The starting design is a 79-residue minibinder that lays its third helix across helices and a loop of its target, a chorismate mutase from Hyphomicrobiales. Its second and fourth helices add contacts at the edges.

Target sequence: MSGRASDEFPLAPLRVEIDAVDAEIVGLLARRLGIVERVIAIKQEHGLPALLPDRVEEVVAHVREKASQGGVPPDLAETLWRAMIDWTIAYEERRLPEPRS

Starting design: MLEGLTPEELFEKIKNGELDVDEALAYLRERRSEAAKRALEAIFNFYEDIEIYGDASEATAQRLRDAFDEFLAELKAAQ

This is the structural model for those sequences.
């Protein structure tokens, strides 16, 4: 792919394009975190825990289905969402009232 | 408040933002029955699916239908 001494090799425009996509992804993560903040407020008001039984596996199944529909490998979506879910649960547990001492 | 709804009407109200989620959860919490608790959790998870993902998974929707039907049956038996 390389070896041309003249002007552009296709990787430079692709790097710019990927950078733009990454910025969009970060923006979507920020929007998702905003929703999580609203979810925390509801959980605080109603005494709900950060994690309800079986919810992680339901969410993973949901995102795998959406990934398949959108042409994204389901294993990629699962890997990303499990990491994000773990982080989010810890974030919520720091914000929610302690259930018992 | 929830007593006059079918599962389908409940789904649409949550999807369209027409359900007062805080009021619905408070109402179910005050019942303190196992059926009300399962309905409360199912409504919350359905709401969360809509807010985060724009739609409910098939499993989440079915769980809400089942839990809501059970709750309504409990109310009918108490009348």
């Amino acid at each position: 792919m390389s070896g041309r001494a003249s002007d552009e090799f296709p990787l430079a425009p692709l790097r710019v394009e990927i950078d733009a996509v990454d910025a969009e992804i970060v923006g979507l993560l920020a929007r998702r975190l905003g929703i999580v903040e609203r979810v925390i407020a509801i959980k605080q008001e109603h005494g709900l825990p950060a994690l309800l039984p079986d919810r992680v596996e339901e969410v993973v199944a949901h995102v795998r289905e959406k990934a398949s529909q959108g042409g994204v490998p389901p294993d990629l979506a699962e890997t990303l969402w499990r990491a994000m879910i773990d982080w989010t649960i810890a974030y919520e547990e720091r914000r929610l009232p302690e259930p018992r001492s | 408040m929830l007593e006059g709804l079918t599962p389908e009407e409940l789904f649409e109200k949550i999807k369209n933002g027409e359900l007062d989620v805080d009021e619905a959860l408070a109402y179910l919490r005050e019942r303190r029955s196992e059926a009300a608790k399962r309905a409360l959790e199912a409504i919350f998870n359905f709401y969360e699916d809509i807010e985060i993902y724009g739609d409910a998974s098939e499993a989440t929707a079915q769980r809400l239908r089942d839990a809501f039907d059970e709750f309504l049956a409990e109310l009918k038996a108490a009348q």

Every structure here is predicted, and every outcome reflects a computed assessment of the interface rather than a measurement. Each design is made from and compared with the working design, the best so far, which at first is the starting design. Replacements carry forward only where stated.

## Design 1

Binder E48 and E51 form salt bridges with target R55 and R38 respectively, and E48 also touches target V39. Suppose someone swaps E to K at position 48 and E to R at position 51. Would that upgrade predicted binding?

No, it is a large downgrade, with no reliable placement of the binder. Positive side chains probably repel the arginines that the glutamates attract.

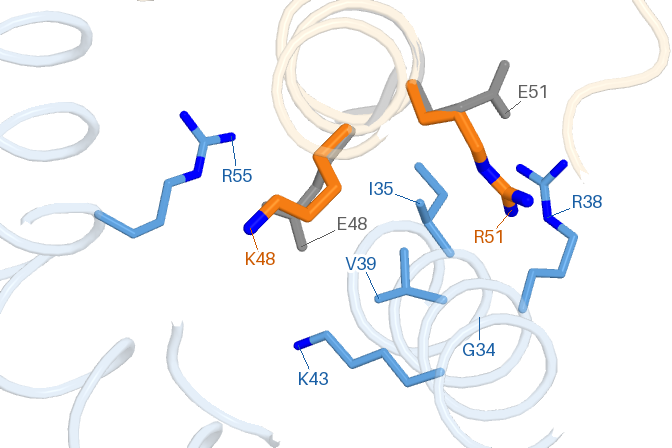
E to K at 48 and E to R at 51 are overlaid on the earlier pose, old side chains gray and new orange, with target residues including R38, V39 and R55 blue. Here and below, any dashes link polar atoms that lie close in one sampled model; the description keeps to bonds found in a majority of the models.

## Design 2

Binder D49 pairs with target R55 and rests against target H62. Does D to G at position 49 give better predicted affinity than the working design has?

No, far poorer, and the pose is uncertain. Glycine cannot make the salt bridge and may also loosen the helix.

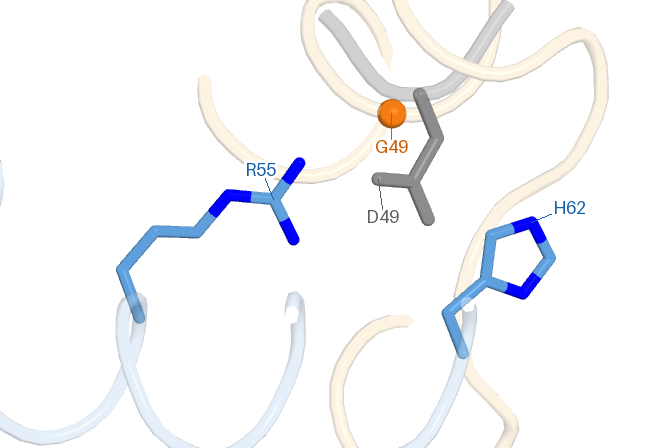
D to G at 49 appears beside target R55 and H62.

## Design 3

Binder E41 touches target L52, while binder Y53 hydrogen-bonds to target R32 and W81 and lies against V59, H62 and V63. Are E to I at position 41 and Y to V at position 53 likely to harm binding?

Yes, they are predicted to be harmful, and no dependable pose emerges. Valine lacks tyrosine's reach and hydroxyl, though either replacement could be responsible.

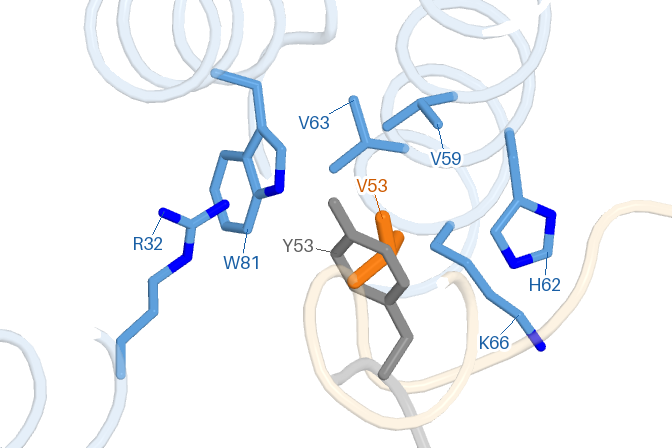
Y to V at 53 is shown with target R32, H62 and W81.

## Design 4

Suppose someone swaps D to T at position 49, where the aspartate meets target R55 and H62. Would that upgrade modelled binding?

No, it is a steep downgrade, leaving the placement unresolved. With both glycine and threonine faring badly, the negative charge facing R55 probably matters, although neither residue favors a helix.

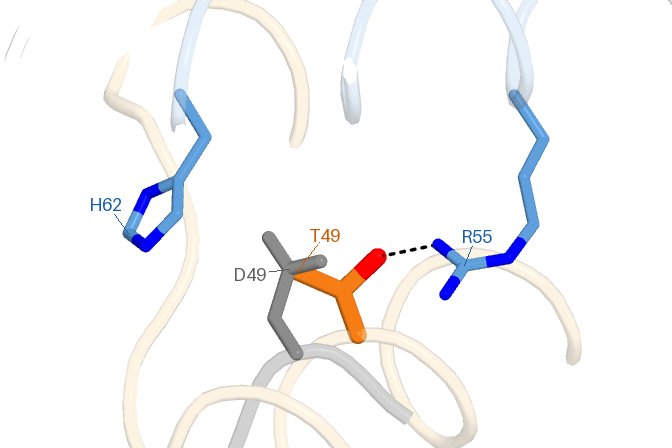
D to T at 49 appears with target R55 and H62.

## Design 5

Binder L25 touches target H46, binder Y47 target I42, and binder I52 target R32 and I35. Do L to Q at position 25, Y to A at position 47 and I to K at position 52 give better computed affinity?

No, much poorer, with no trustworthy pose. Lost hydrophobic packing and a lysine near target R32 are plausible causes that cannot be separated here.

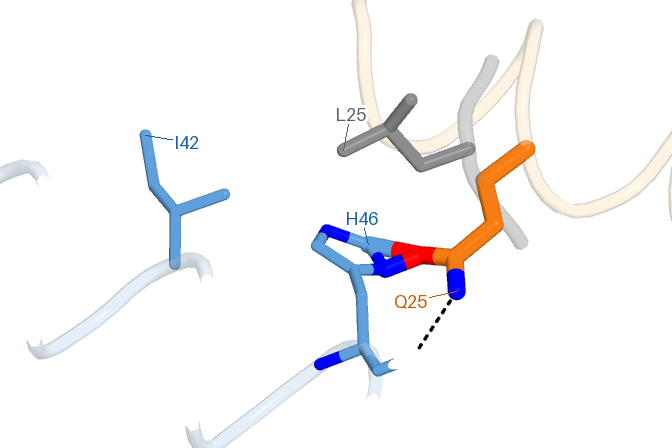
L to Q at 25 is drawn near target I42 and H46.

## Design 6

Binder L40 rests on target L48, and binder E48 meets target V39 and R55. Are L to M at position 40 and E to M at position 48 likely to harm binding?

Yes, harm is predicted. M40 touches target H46 as well as L48, and M48 keeps V39. However, the salt bridges from position 48 to target R55 and from binder E51 to target R38 disappear, among other shifts, and extra packing apparently fails to compensate.

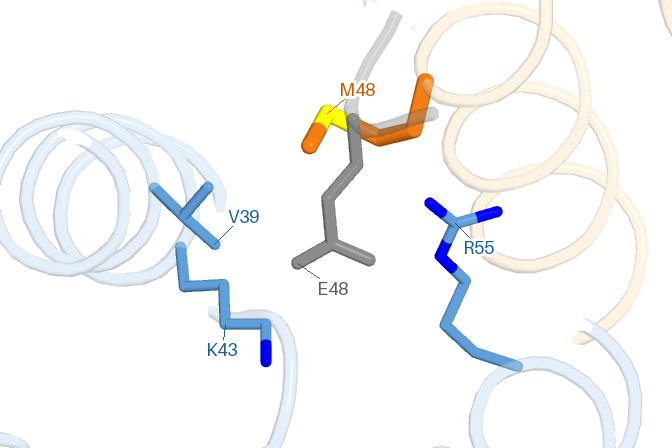
E to M at 48 is shown among target V39, K43 and R55.

## Design 7

Binder E41 touches target L52, while binder D55, in a loop, hydrogen-bonds to target H62 and pairs with K66. Suppose someone swaps E to R at position 41 and D to S at position 55. Would predicted binding get an upgrade?

No, a downgrade, and the docking is uncertain. Losing the charge opposite K66 may contribute, as may the added arginine.

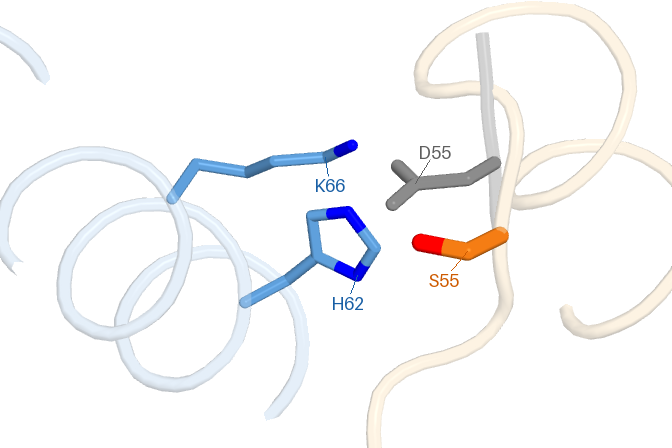
D to S at 55 appears beside target H62 and K66.

## Design 8

Binder L25 lies against target H46, and binder E48 against target V39 and R55. Do L to A at position 25 and E to G at position 48 give better expected affinity?

No, far poorer, without a credible pose. Both shorten contacting side chains, and glycine probably also destabilizes the main binding helix.

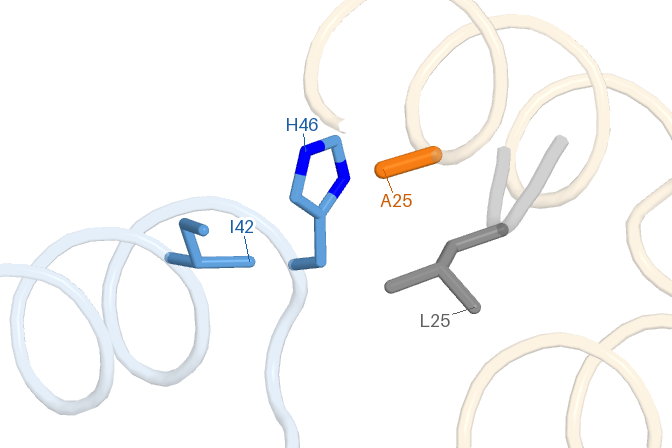
L to A at 25 is drawn with target I42 and H46.

## Design 9

Binder D22 hydrogen-bonds to target H46 but sits near the similarly charged target E45. Binder E41 touches target L52. Are D to A at position 22 and E to N at position 41 likely to hurt binding?

Yes, they are predicted to hurt, and the pose is unreliable. Any relief from repulsion may be outweighed by losing the hydrogen bond or shortening residue 41.

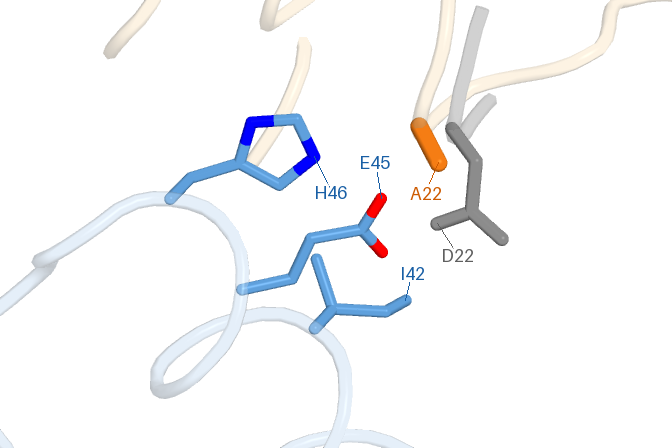
D to A at 22 is shown near target I42, E45 and H46.

## Design 10

Binder D22 faces target E45 and H46, and binder I52 touches target R32 and I35. Suppose someone swaps D to H at position 22 and I to M at position 52. Would that upgrade computed binding?

Yes, it is an upgrade, and both replacements enter the working design. H22 nestles against target I42 and H46 and hydrogen-bonds to E45 and H46, while M52 touches I35. Turning repulsion into a hydrogen bond is a plausible reason, though neither replacement is tested alone.

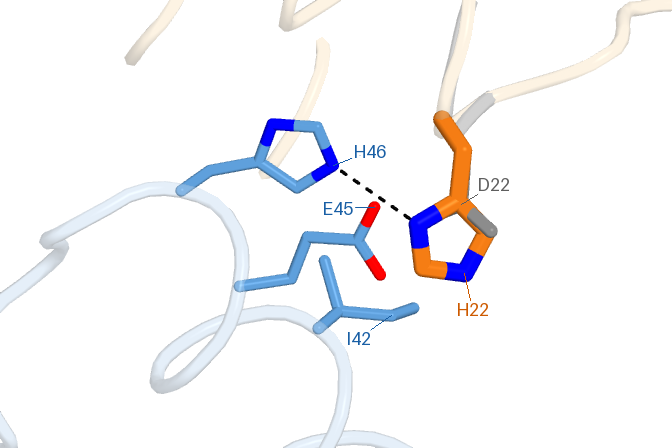
D to H at 22 is shown near target I42, E45 and H46.

## Design 11

Binder R29, on the second helix, leans on target H46. Does R to F at position 29 give better predicted affinity?

No, much poorer. F29 only grazes H46, suggesting that a rigid ring cannot stand in for arginine's long, flexible, polar side chain.

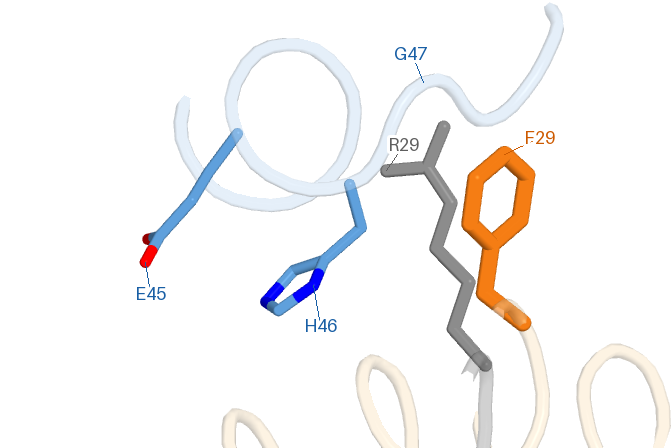
R to F at 29 appears with target E45, H46 and G47.

## Design 12

Binder E41, on the third helix, touches only target L52. Is E to Y at position 41 likely to harm binding?

No, it is predicted to be beneficial, and it joins the working design. Y41 covers target P49, L52 and P53, and binder R63 gains packing against target D54. The broad ring probably suits the nonpolar side chains of this loop.

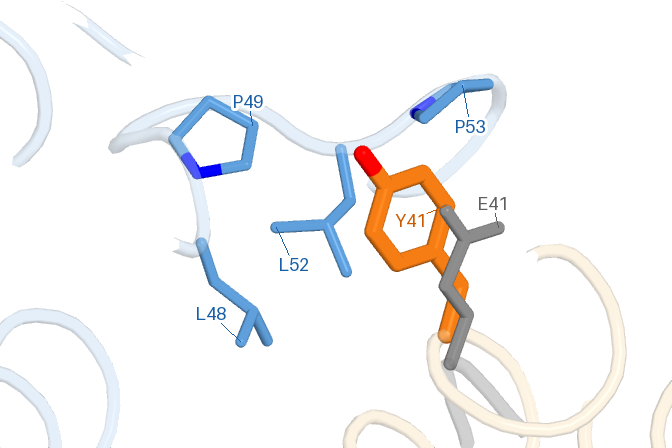
E to Y at 41 is drawn beside target P49, L52 and P53.

## Design 13

Binder Y41 spans target P49, L52 and P53. Suppose someone swaps Y to T at position 41. Would that upgrade modelled binding?

No, it is a downgrade. T41 reaches only L52, supporting the idea that covering the prolines helps.

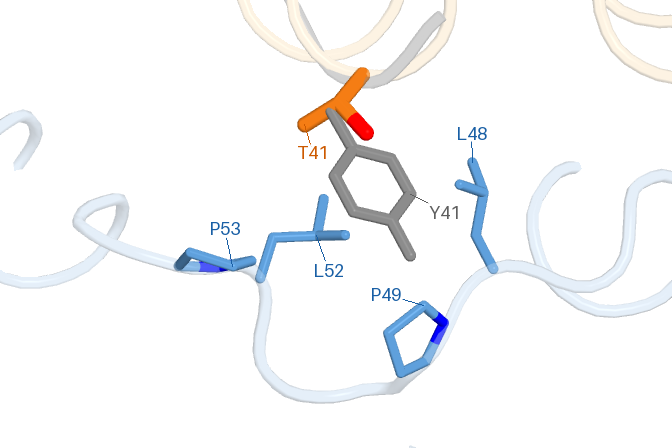
Y to T at 41 is drawn beside target P49, L52 and P53.

## Design 14

Binder R29 touches target H46 and hydrogen-bonds to its backbone. Binder N45 meets target R55 through packing and a backbone hydrogen bond. Do R to H at position 29 and N to S at position 45 give better computed affinity?

No, poorer. S45 keeps both interactions, but H29 has no steady contact, and binder R63 loses its salt bridge to target D54. Position 29 seems the likelier cause.

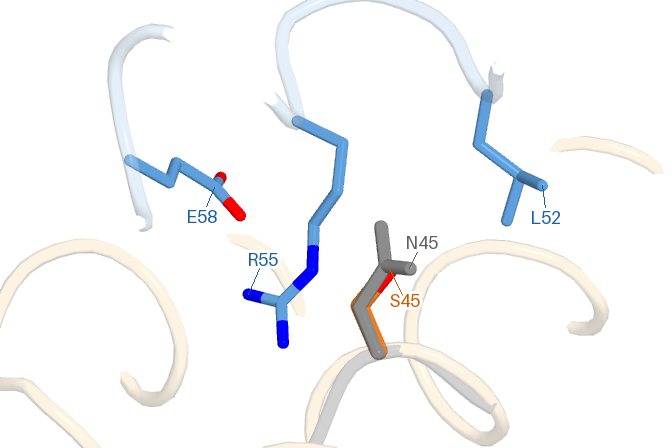
N to S at 45 appears among target L52, R55 and E58.

## Design 15

Binder R29 holds target H46 by packing and a hydrogen bond. Is R to H at position 29, by itself, likely to harm binding?

Yes, harm is predicted from this replacement alone. H29 merely brushes H46 and is probably too short to reach its backbone.

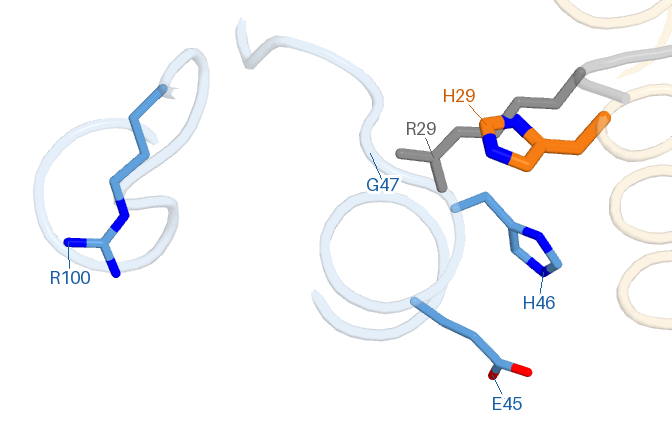
R to H at 29 is shown with target E45, H46 and R100.

## Design 16

Binder R63 forms salt bridges with target D54 and E58, while binder V21 and F68 have no steady target contact. Suppose someone swaps V to I at position 21, R to K at position 63 and F to Y at position 68. Would that upgrade predicted binding?

Yes, it is an upgrade, and all three carry forward. K63 keeps both bridges, I21 skims target I42, and Y68 makes no lasting contact. These contacts do not explain the gain.

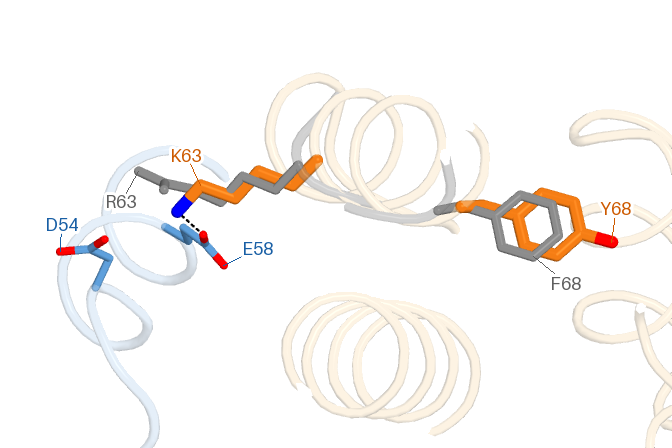
R to K at 63 and F to Y at 68 appear with target D54 and E58.

## Design 17

Binder N45 meets target R55, and binder Y53 lies against target V59, H62 and V63 while hydrogen-bonding to W81. Do N to E at position 45 and Y to I at position 53 give better expected affinity?

No, poorer. Binder E45 keeps R55 but approaches the negative target E58. I53 touches target H62 and K66, losing V59, V63 and W81. Either change could explain the decline.

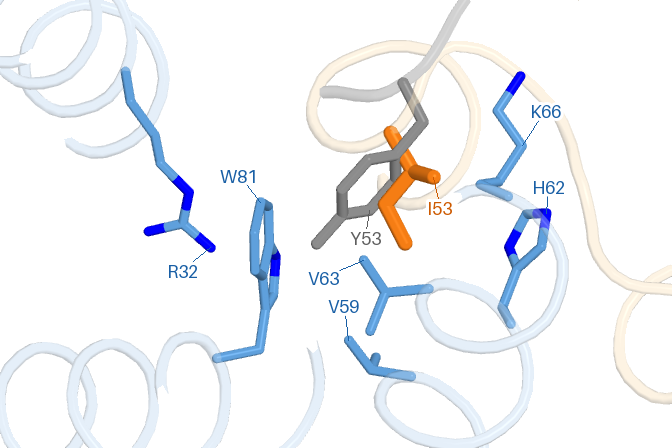
Y to I at 53 is drawn among target V59, H62, K66 and W81.

## Design 18

Binder E51 pairs with target R38, binder Y53 contacts target V59, H62, V63 and W81, and binder K63 bridges target D54 and E58. Are E to Q at position 51, Y to L at position 53 and K to Q at position 63 likely to harm binding?

Yes, they are predicted to be harmful. Q51 scarcely reaches target I35 and R38, L53 settles against target H62 and K66, and Q63 only hydrogen-bonds to E58. The lost salt bridges and lost ring may each contribute.

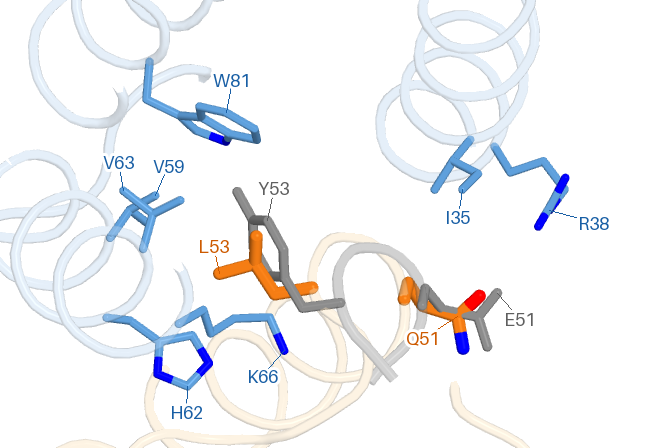
Y to L at 53 and E to Q at 51 appear with target I35, R38, H62 and W81.

## What this target favors

Design 16 is the best overall, with far better predicted binding than the start. It carries I21, H22, Y41, M52, K63 and Y68.

Final design: MLEGLTPEELFEKIKNGELDIHEALAYLRERRSEAAKRALYAIFNFYEDIEMYGDASEATAQKLRDAYDEFLAELKAAQ

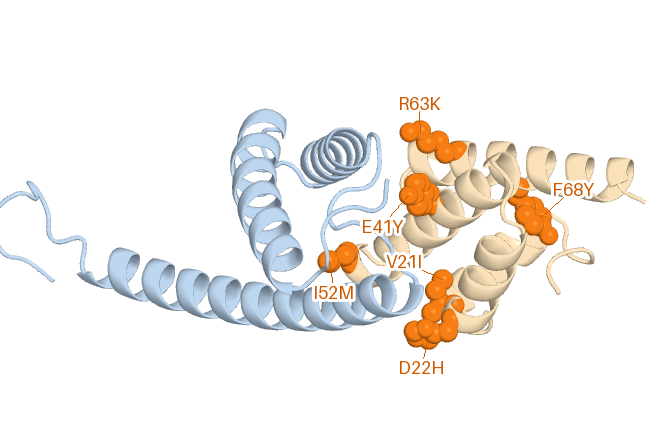
The final complex shows the target in pale blue, the binder in pale orange, and side chains that differ from the start as orange spheres.

The predictions favor acidic binder residues opposite the target's positive ones: E48 and D49 at R55, E51 at R38, and D55 at K66. The evidence is firmest for D49, the only one of these replaced alone. Binder K63 offers the opposite charge to target D54 and E58.

They also favor tyrosine at binder position 41, over the target loop around L52, and arginine at 29, reaching target H46, both supported by single replacements. Combined replacements point to tyrosine at 53, reaching target W81, and to histidine at 22 alongside methionine at 52. Binder L25, L40, Y47 and the untested F44 supply hydrophobic packing.

For predicted binding, the changes to avoid are reversing or removing those acidic charges, placing glycine in the third helix, shrinking the interface tyrosines, and trading binder R29 for a ring.